# Designing a minibinder against a Methylovulum integrase

Our target is an integrase from Methylovulum, possibly a single domain of it: MSILADEIRRLAHRYVRKGGKAHRRKQVQKLLLFVAWVETQEPVGHPARLGKRHVIGFWRAHDGLSDKTRYGYWLALCVLWGWLDKPGKPPRPFLRG

Our starting binder has 88 residues: NEEEEEKEAEFVVKSIIKAAKKKAKKQGDTSPKAIAKKIIKTIAKVIKGDKELFELFISVALKEAGEESEELKQEVKQAFADYKKSLQ

The site is largely helical. The target offers a nonpolar patch at Leu32, Leu33 and Ala36, charged groups at Asp6, Arg9 and Lys30, and a loop from Gly64 to Ser66 near Thr69 and Tyr73.

Every structure and effect here comes from comparing computed models, with nothing measured. Each step modifies the parent sequence, the best design so far, and is judged against it.

## 1. Glu4Gln, Glu5Val, Asp50Ser, Leu53Glu

In the binder, Glu4 hydrogen-bonds to the target's Ser66 backbone and Thr69, and Glu5 pairs with target Lys26. Asp50 grazes target Gln29 and Leu32, while Leu53 rests against target Gln29 and Leu33.

Predicted affinity falls sharply, and the variant has no reliable placement. A charge beside Leu33 may be costly, but these substitutions cannot be separated.

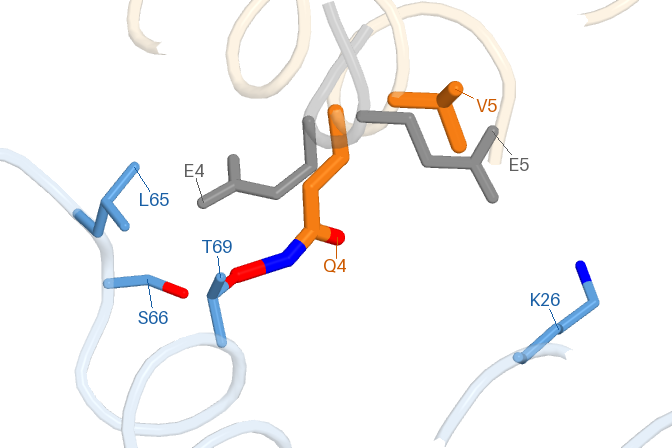
Glu4Gln and Glu5Val near target Lys26, Ser66 and Thr69, with old side chains gray, new ones orange and target residues blue. Dashes in these pictures mark polar contacts in a single prediction; the description keeps to bonds found in a majority of the models.

## 2. Lys45Tyr, Ile47Val, Lys48Glu, Gly49Glu

Binder Lys45 touches target Ser2. Ile47 brushes target Arg9, to which the Lys48 backbone hydrogen-bonds, and Gly49 has no steady partner.

Predicted affinity drops steeply, leaving the binding mode uncertain. Perhaps the added acids repel the target's nearby Asp6.

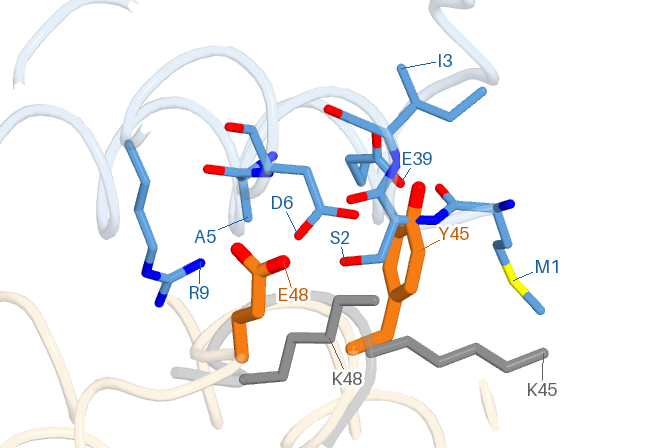
Lys45Tyr and Lys48Glu, overlaid on the parent's pose, near target Ser2, Asp6 and Arg9.

## 3. Glu8Trp, Val46Ile, Glu52Leu, Leu53Glu

Binder Glu8 pairs with target Lys30, touches Leu65 and Thr69, and hydrogen-bonds to Tyr73. The binder's Val46 meets target Ala36, its Glu52 pairs with Arg25, and its Leu53 covers Gln29 and Leu33.

We see a large fall in predicted affinity and no dependable structure. Crowding by tryptophan and lost salt bridges are both possible causes.

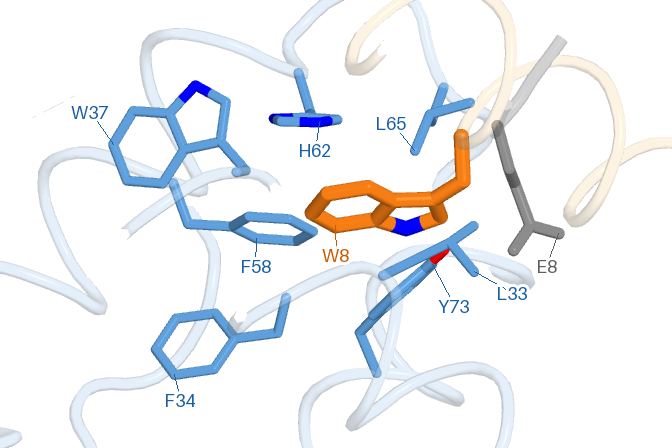
Glu8Trp, overlaid on the parent's pose, near target Leu33, Leu65 and Tyr73.

## 4. Leu53Ile

Now binder Leu53, which lies against target Gln29 and Leu33, changes alone.

Predicted affinity falls, and the pose becomes uncertain. Isoleucine is just as nonpolar but branches closer to the backbone, so shape probably matters here.

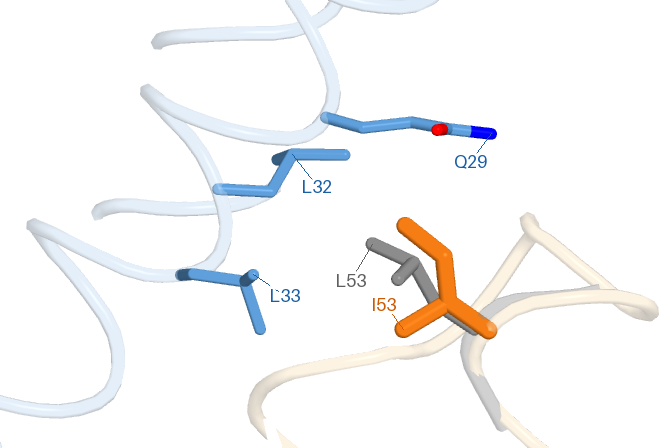
Leu53Ile beside target Gln29, Leu32 and Leu33.

## 5. Lys48Asp

Binder Lys48 sits in a loop, its backbone bonded to target Arg9.

Predicted affinity declines, with no trustworthy pose. Aspartate could make the same backbone bond, so the cause may be charge reversal near target Asp6 or an altered loop shape.

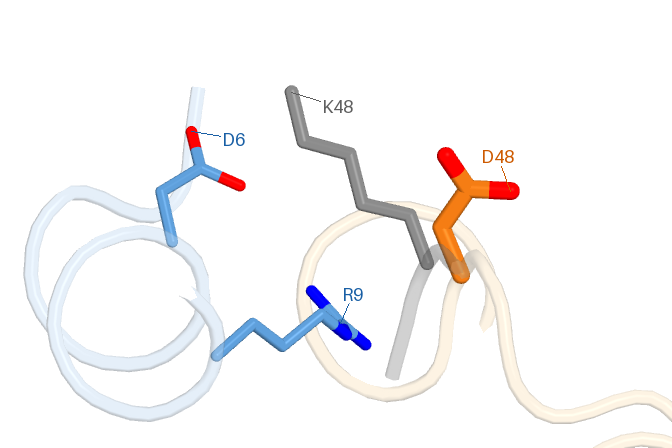
Lys48Asp near target Asp6 and Arg9.

## 6. Leu53Tyr

We return to binder Leu53 and its contact with target Gln29 and Leu33, this time offering an aromatic ring.

Again predicted affinity falls, and the model cannot settle on a placement. Taken with the isoleucine and glutamate variants, this suggests a space suited to leucine's size and shape.

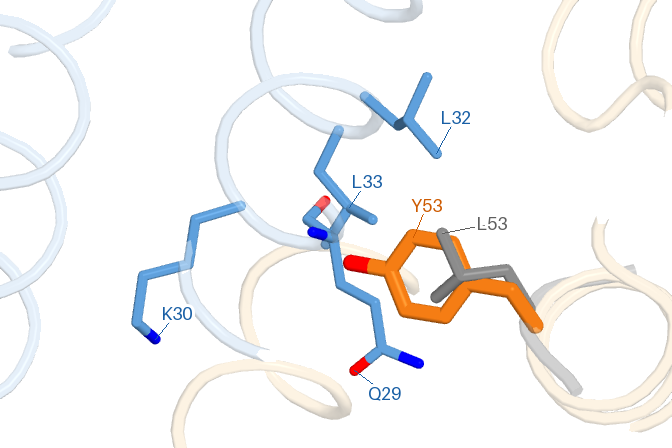
Leu53Tyr, overlaid on the parent's pose, near target Gln29, Leu32 and Leu33.

## 7. Lys7Met, Glu8Gln, Phe11Val, Lys48His

Binder Lys7 hydrogen-bonds to the target's Gly64 backbone, and Phe11 lies across target His62, Gly64 and Leu65. Glu8 engages target Lys30 and Tyr73, and the Lys48 backbone holds target Arg9.

The fall in predicted affinity is large, and no clear pose emerges. Valine would cover less surface than phenylalanine, though no substitution can be singled out.

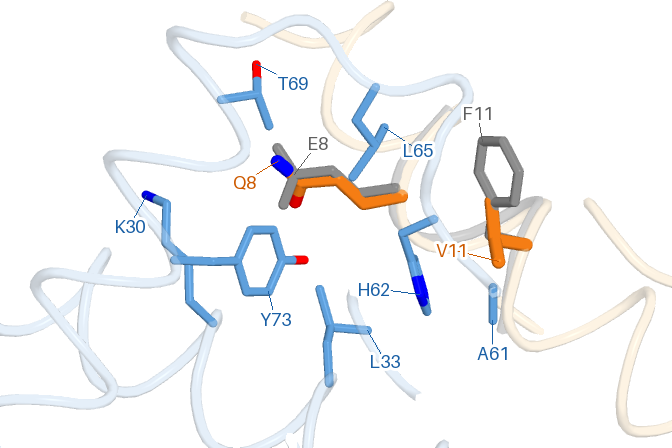
Glu8Gln and Phe11Val near target Lys30, His62, Leu65 and Tyr73.

## 8. Glu5Leu

Glu5, in the binder's first helix, forms a salt bridge with target Lys26.

Predicted affinity rises, and this becomes the parent sequence. Leu5 only skims target Gln29 and Leu33, while binder Ile16 gains contact with target Thr40. The salt bridge appears dispensable, and the helix may now sit better.

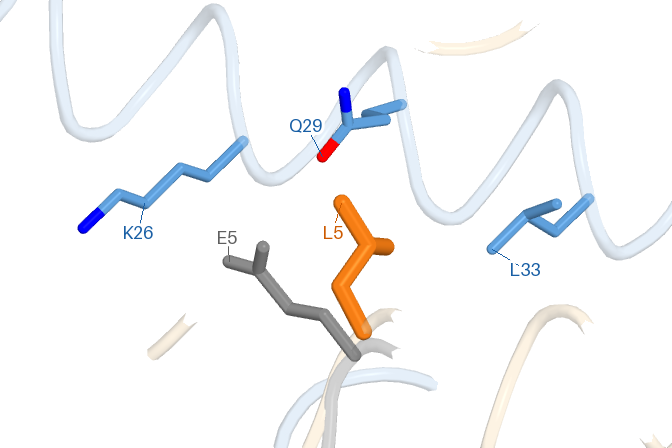
Glu5Leu near target Lys26, Gln29 and Leu33.

## 9. Glu8Gln

Binder Glu8 pairs with target Lys30 and contacts Leu65, Thr69 and Tyr73.

Predicted affinity rises sharply, and we carry Gln8 forward. It still touches target Thr69 and hydrogen-bonds to Tyr73. Binder Glu2 takes over Lys30 and binder Glu3 reaches target Leu65, although binder Lys7 loses its Gly64 bond and Leu65 contact.

A neutral amide probably keeps the hydrogen bond without the cost of partly burying a charge. Notice that this substitution was also in step 7, where the group's result concealed its value.

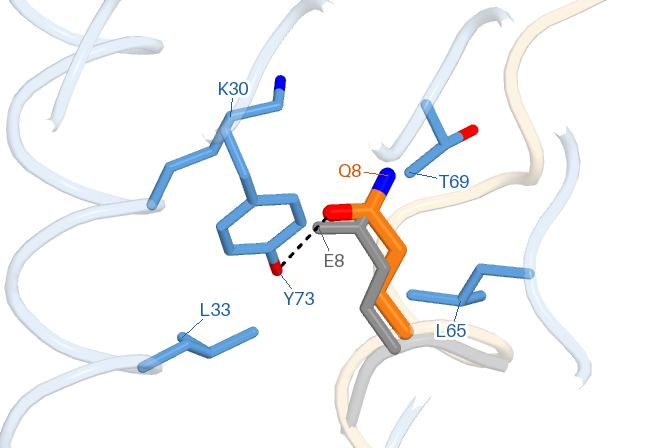
Glu8Gln among target Lys30, Leu65, Thr69 and Tyr73.

## 10. Ile16Phe

Binder Ile16 leans on target Thr40.

Predicted affinity plunges, and the complex is no longer modelled with confidence. There may be too little room for a ring.

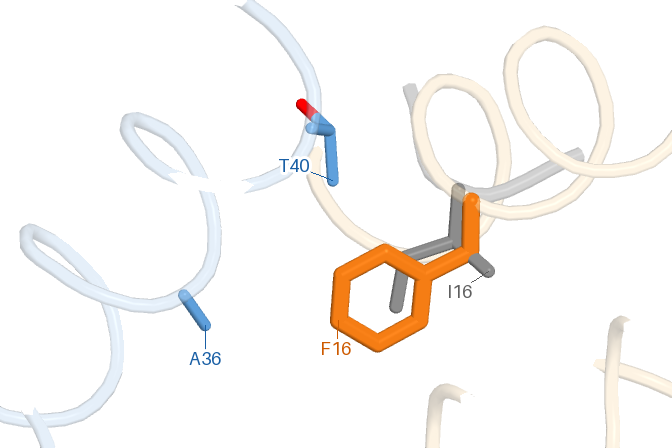
Ile16Phe near target Ala36 and Thr40.

## 11. Ser15Ala

In the current parent sequence, binder Ser15 hydrogen-bonds to target Trp37 and touches Thr40.

Predicted affinity holds about steady, so we keep the parent. Alanine retains the Thr40 contact, suggesting that the hydrogen bond contributes little.

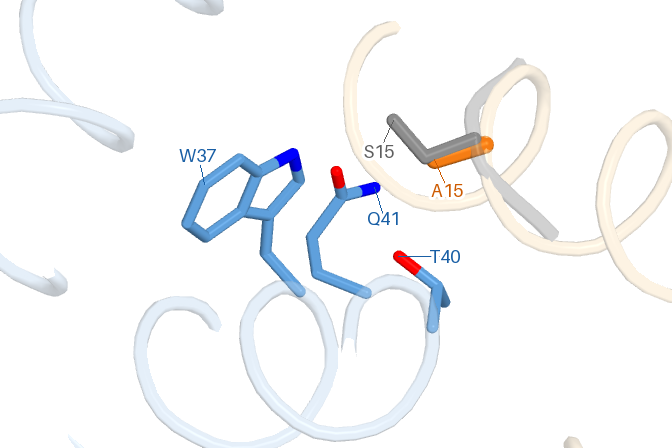
Ser15Ala beside target Trp37 and Thr40.

## 12. Ser15Ala, Lys37Glu, Ile47Phe, Gly49Lys

Binder Ser15 contacts target Trp37 and Thr40, while binder Lys37 has no steady target partner. Ile47 lightly touches target Arg9 and Ala36, and Gly49 grazes Arg9.

Predicted affinity rises, and all four substitutions enter the parent sequence. Phe47 spreads over target Leu32, Leu33 and Ala36. Lys49 lies along target Arg9 and takes over a salt bridge to Asp6 from binder Lys48, whose backbone bond to Arg9 passes to binder Val46. Ala15 keeps its Thr40 contact, and Glu37 remains unengaged.

Better coverage of the nonpolar patch is a plausible explanation, but Phe47 is never tested alone.

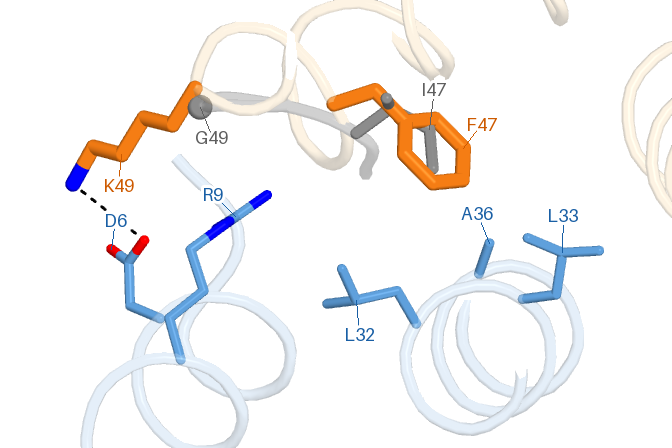
Ile47Phe and Gly49Lys near target Asp6, Arg9, Leu32, Leu33 and Ala36.

## 13. Glu2Gly, Glu3Ser, Ala15His, Lys48Leu

Binder Glu2 pairs with target Lys30, and Glu3 hydrogen-bonds to target Ser66 and Thr69. Ala15 touches target Thr40, while Lys48 now has no steady partner.

Predicted affinity falls. Gly2, Ser3 and Leu48 make no lasting contacts. His15 reaches target Trp37, Thr40 and Ala61, and binder Glu4 bonds to Thr69, but these gains apparently cannot offset the losses at the N-terminus.

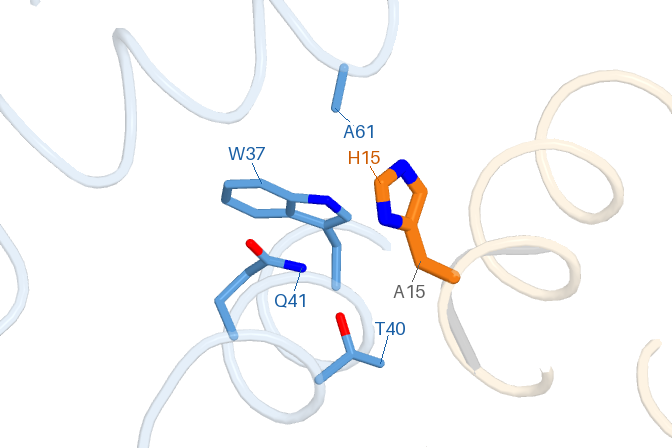
Ala15His near target Trp37, Thr40 and Ala61.

## 14. Glu2Gly, Glu3Trp, Val12Leu, Glu52Ser

Binder Glu2 and Glu3 hold target Lys30, Ser66 and Thr69. Val12 nestles against target Leu33, Ala36 and Trp37, and Glu52 brushes target Gln29.

Down goes predicted affinity. Binder positions 2, 3 and 52 disengage, though Glu4 again bonds to target Thr69. Leu12 keeps valine's partners, but binder Ile16, Phe47 and Leu53 lose target Thr40, Ala36 and Leu32, respectively. The missing glutamates may be responsible, or leucine may wedge the surfaces apart.

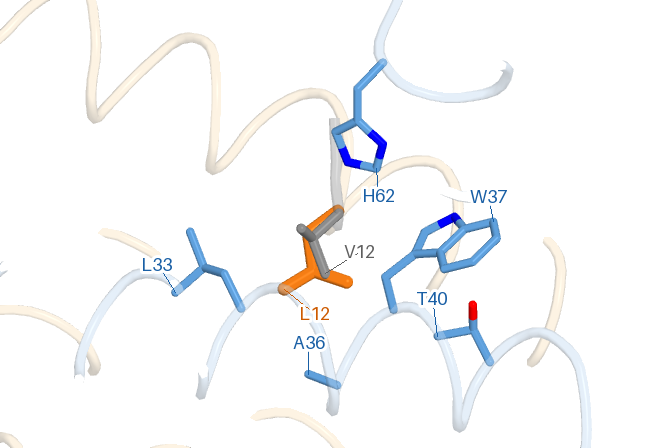
Val12Leu against target Leu33, Ala36 and Trp37.

## 15. Leu5Lys, Ala15Lys, Lys45His, Val46Ala

Binder Leu5 skims target Gln29 and Leu33, and Ala15 meets target Thr40. Lys45 touches target Met1 and Ser2, with a backbone bond to the latter. Val46 contacts target Ser2 and Ala36, and its backbone bonds to Arg9.

Predicted affinity falls a long way, without a credible pose. Added charges near nonpolar surface and a smaller side chain at 46 could each contribute.

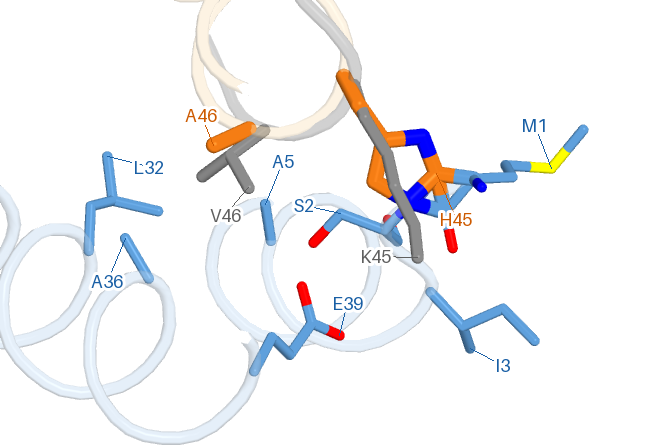
Lys45His and Val46Ala near target Met1, Ser2 and Ala36.

## 16. Lys49Gln

Binder Lys49 pairs with target Asp6 and lies along Arg9.

Predicted affinity is essentially unchanged, so the parent sequence stays. Glutamine hydrogen-bonds to Asp6 and still touches Arg9, suggesting that a long polar side chain suffices.

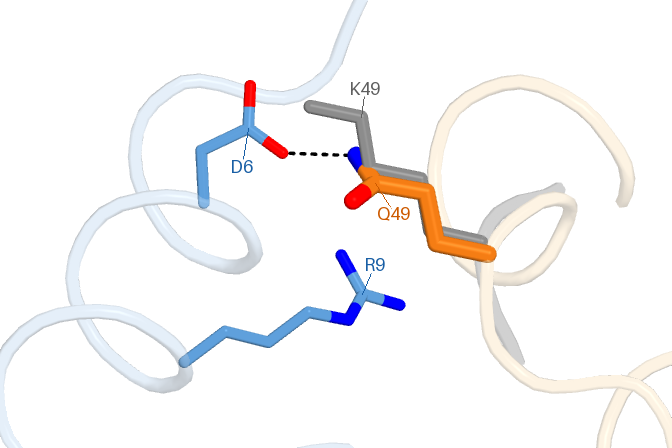
Lys49Gln beside target Asp6 and Arg9.

## What this target wants

The best design comes from step 12, with a confidently modelled interface and far higher predicted affinity than the start. It carries Glu5Leu, Glu8Gln, Ser15Ala, Lys37Glu, Ile47Phe and Gly49Lys.

Its sequence is: NEEELEKQAEFVVKAIIKAAKKKAKKQGDTSPKAIAEKIIKTIAKVFKKDKELFELFISVALKEAGEESEELKQEVKQAFADYKKSLQ

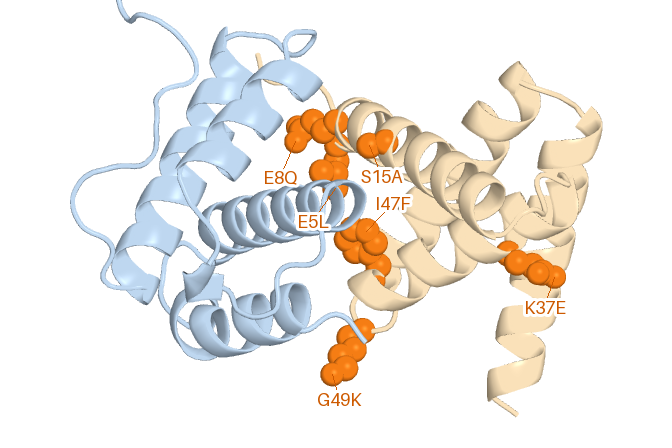
The final complex, with the target pale blue, the binder pale orange and side chains that differ from the start as orange spheres.

The predictions favor a closely fitted nonpolar center. Binder Val12, Phe47, Leu53 and Phe57 surround target Leu33, binder Ile16 meets Thr40, and binder Phe11 covers His62 through Leu65. Leucine is preferred over glutamate at binder position 5, and either serine or alanine serves at 15.

Around that center, they favor neutral Gln8 facing target Tyr73 and, on less direct evidence, Glu2 and Glu3 reaching target Lys30, Ser66 and Thr69. The backbones of binder residues 45 and 46 hold target Ser2 and Arg9, Asp50 pairs with Arg9, and lysine or glutamine at 49 engages target Asp6.

They disfavor reshaping Leu53, putting phenylalanine at 16 and, at least in the starting loop, placing an acid at 48.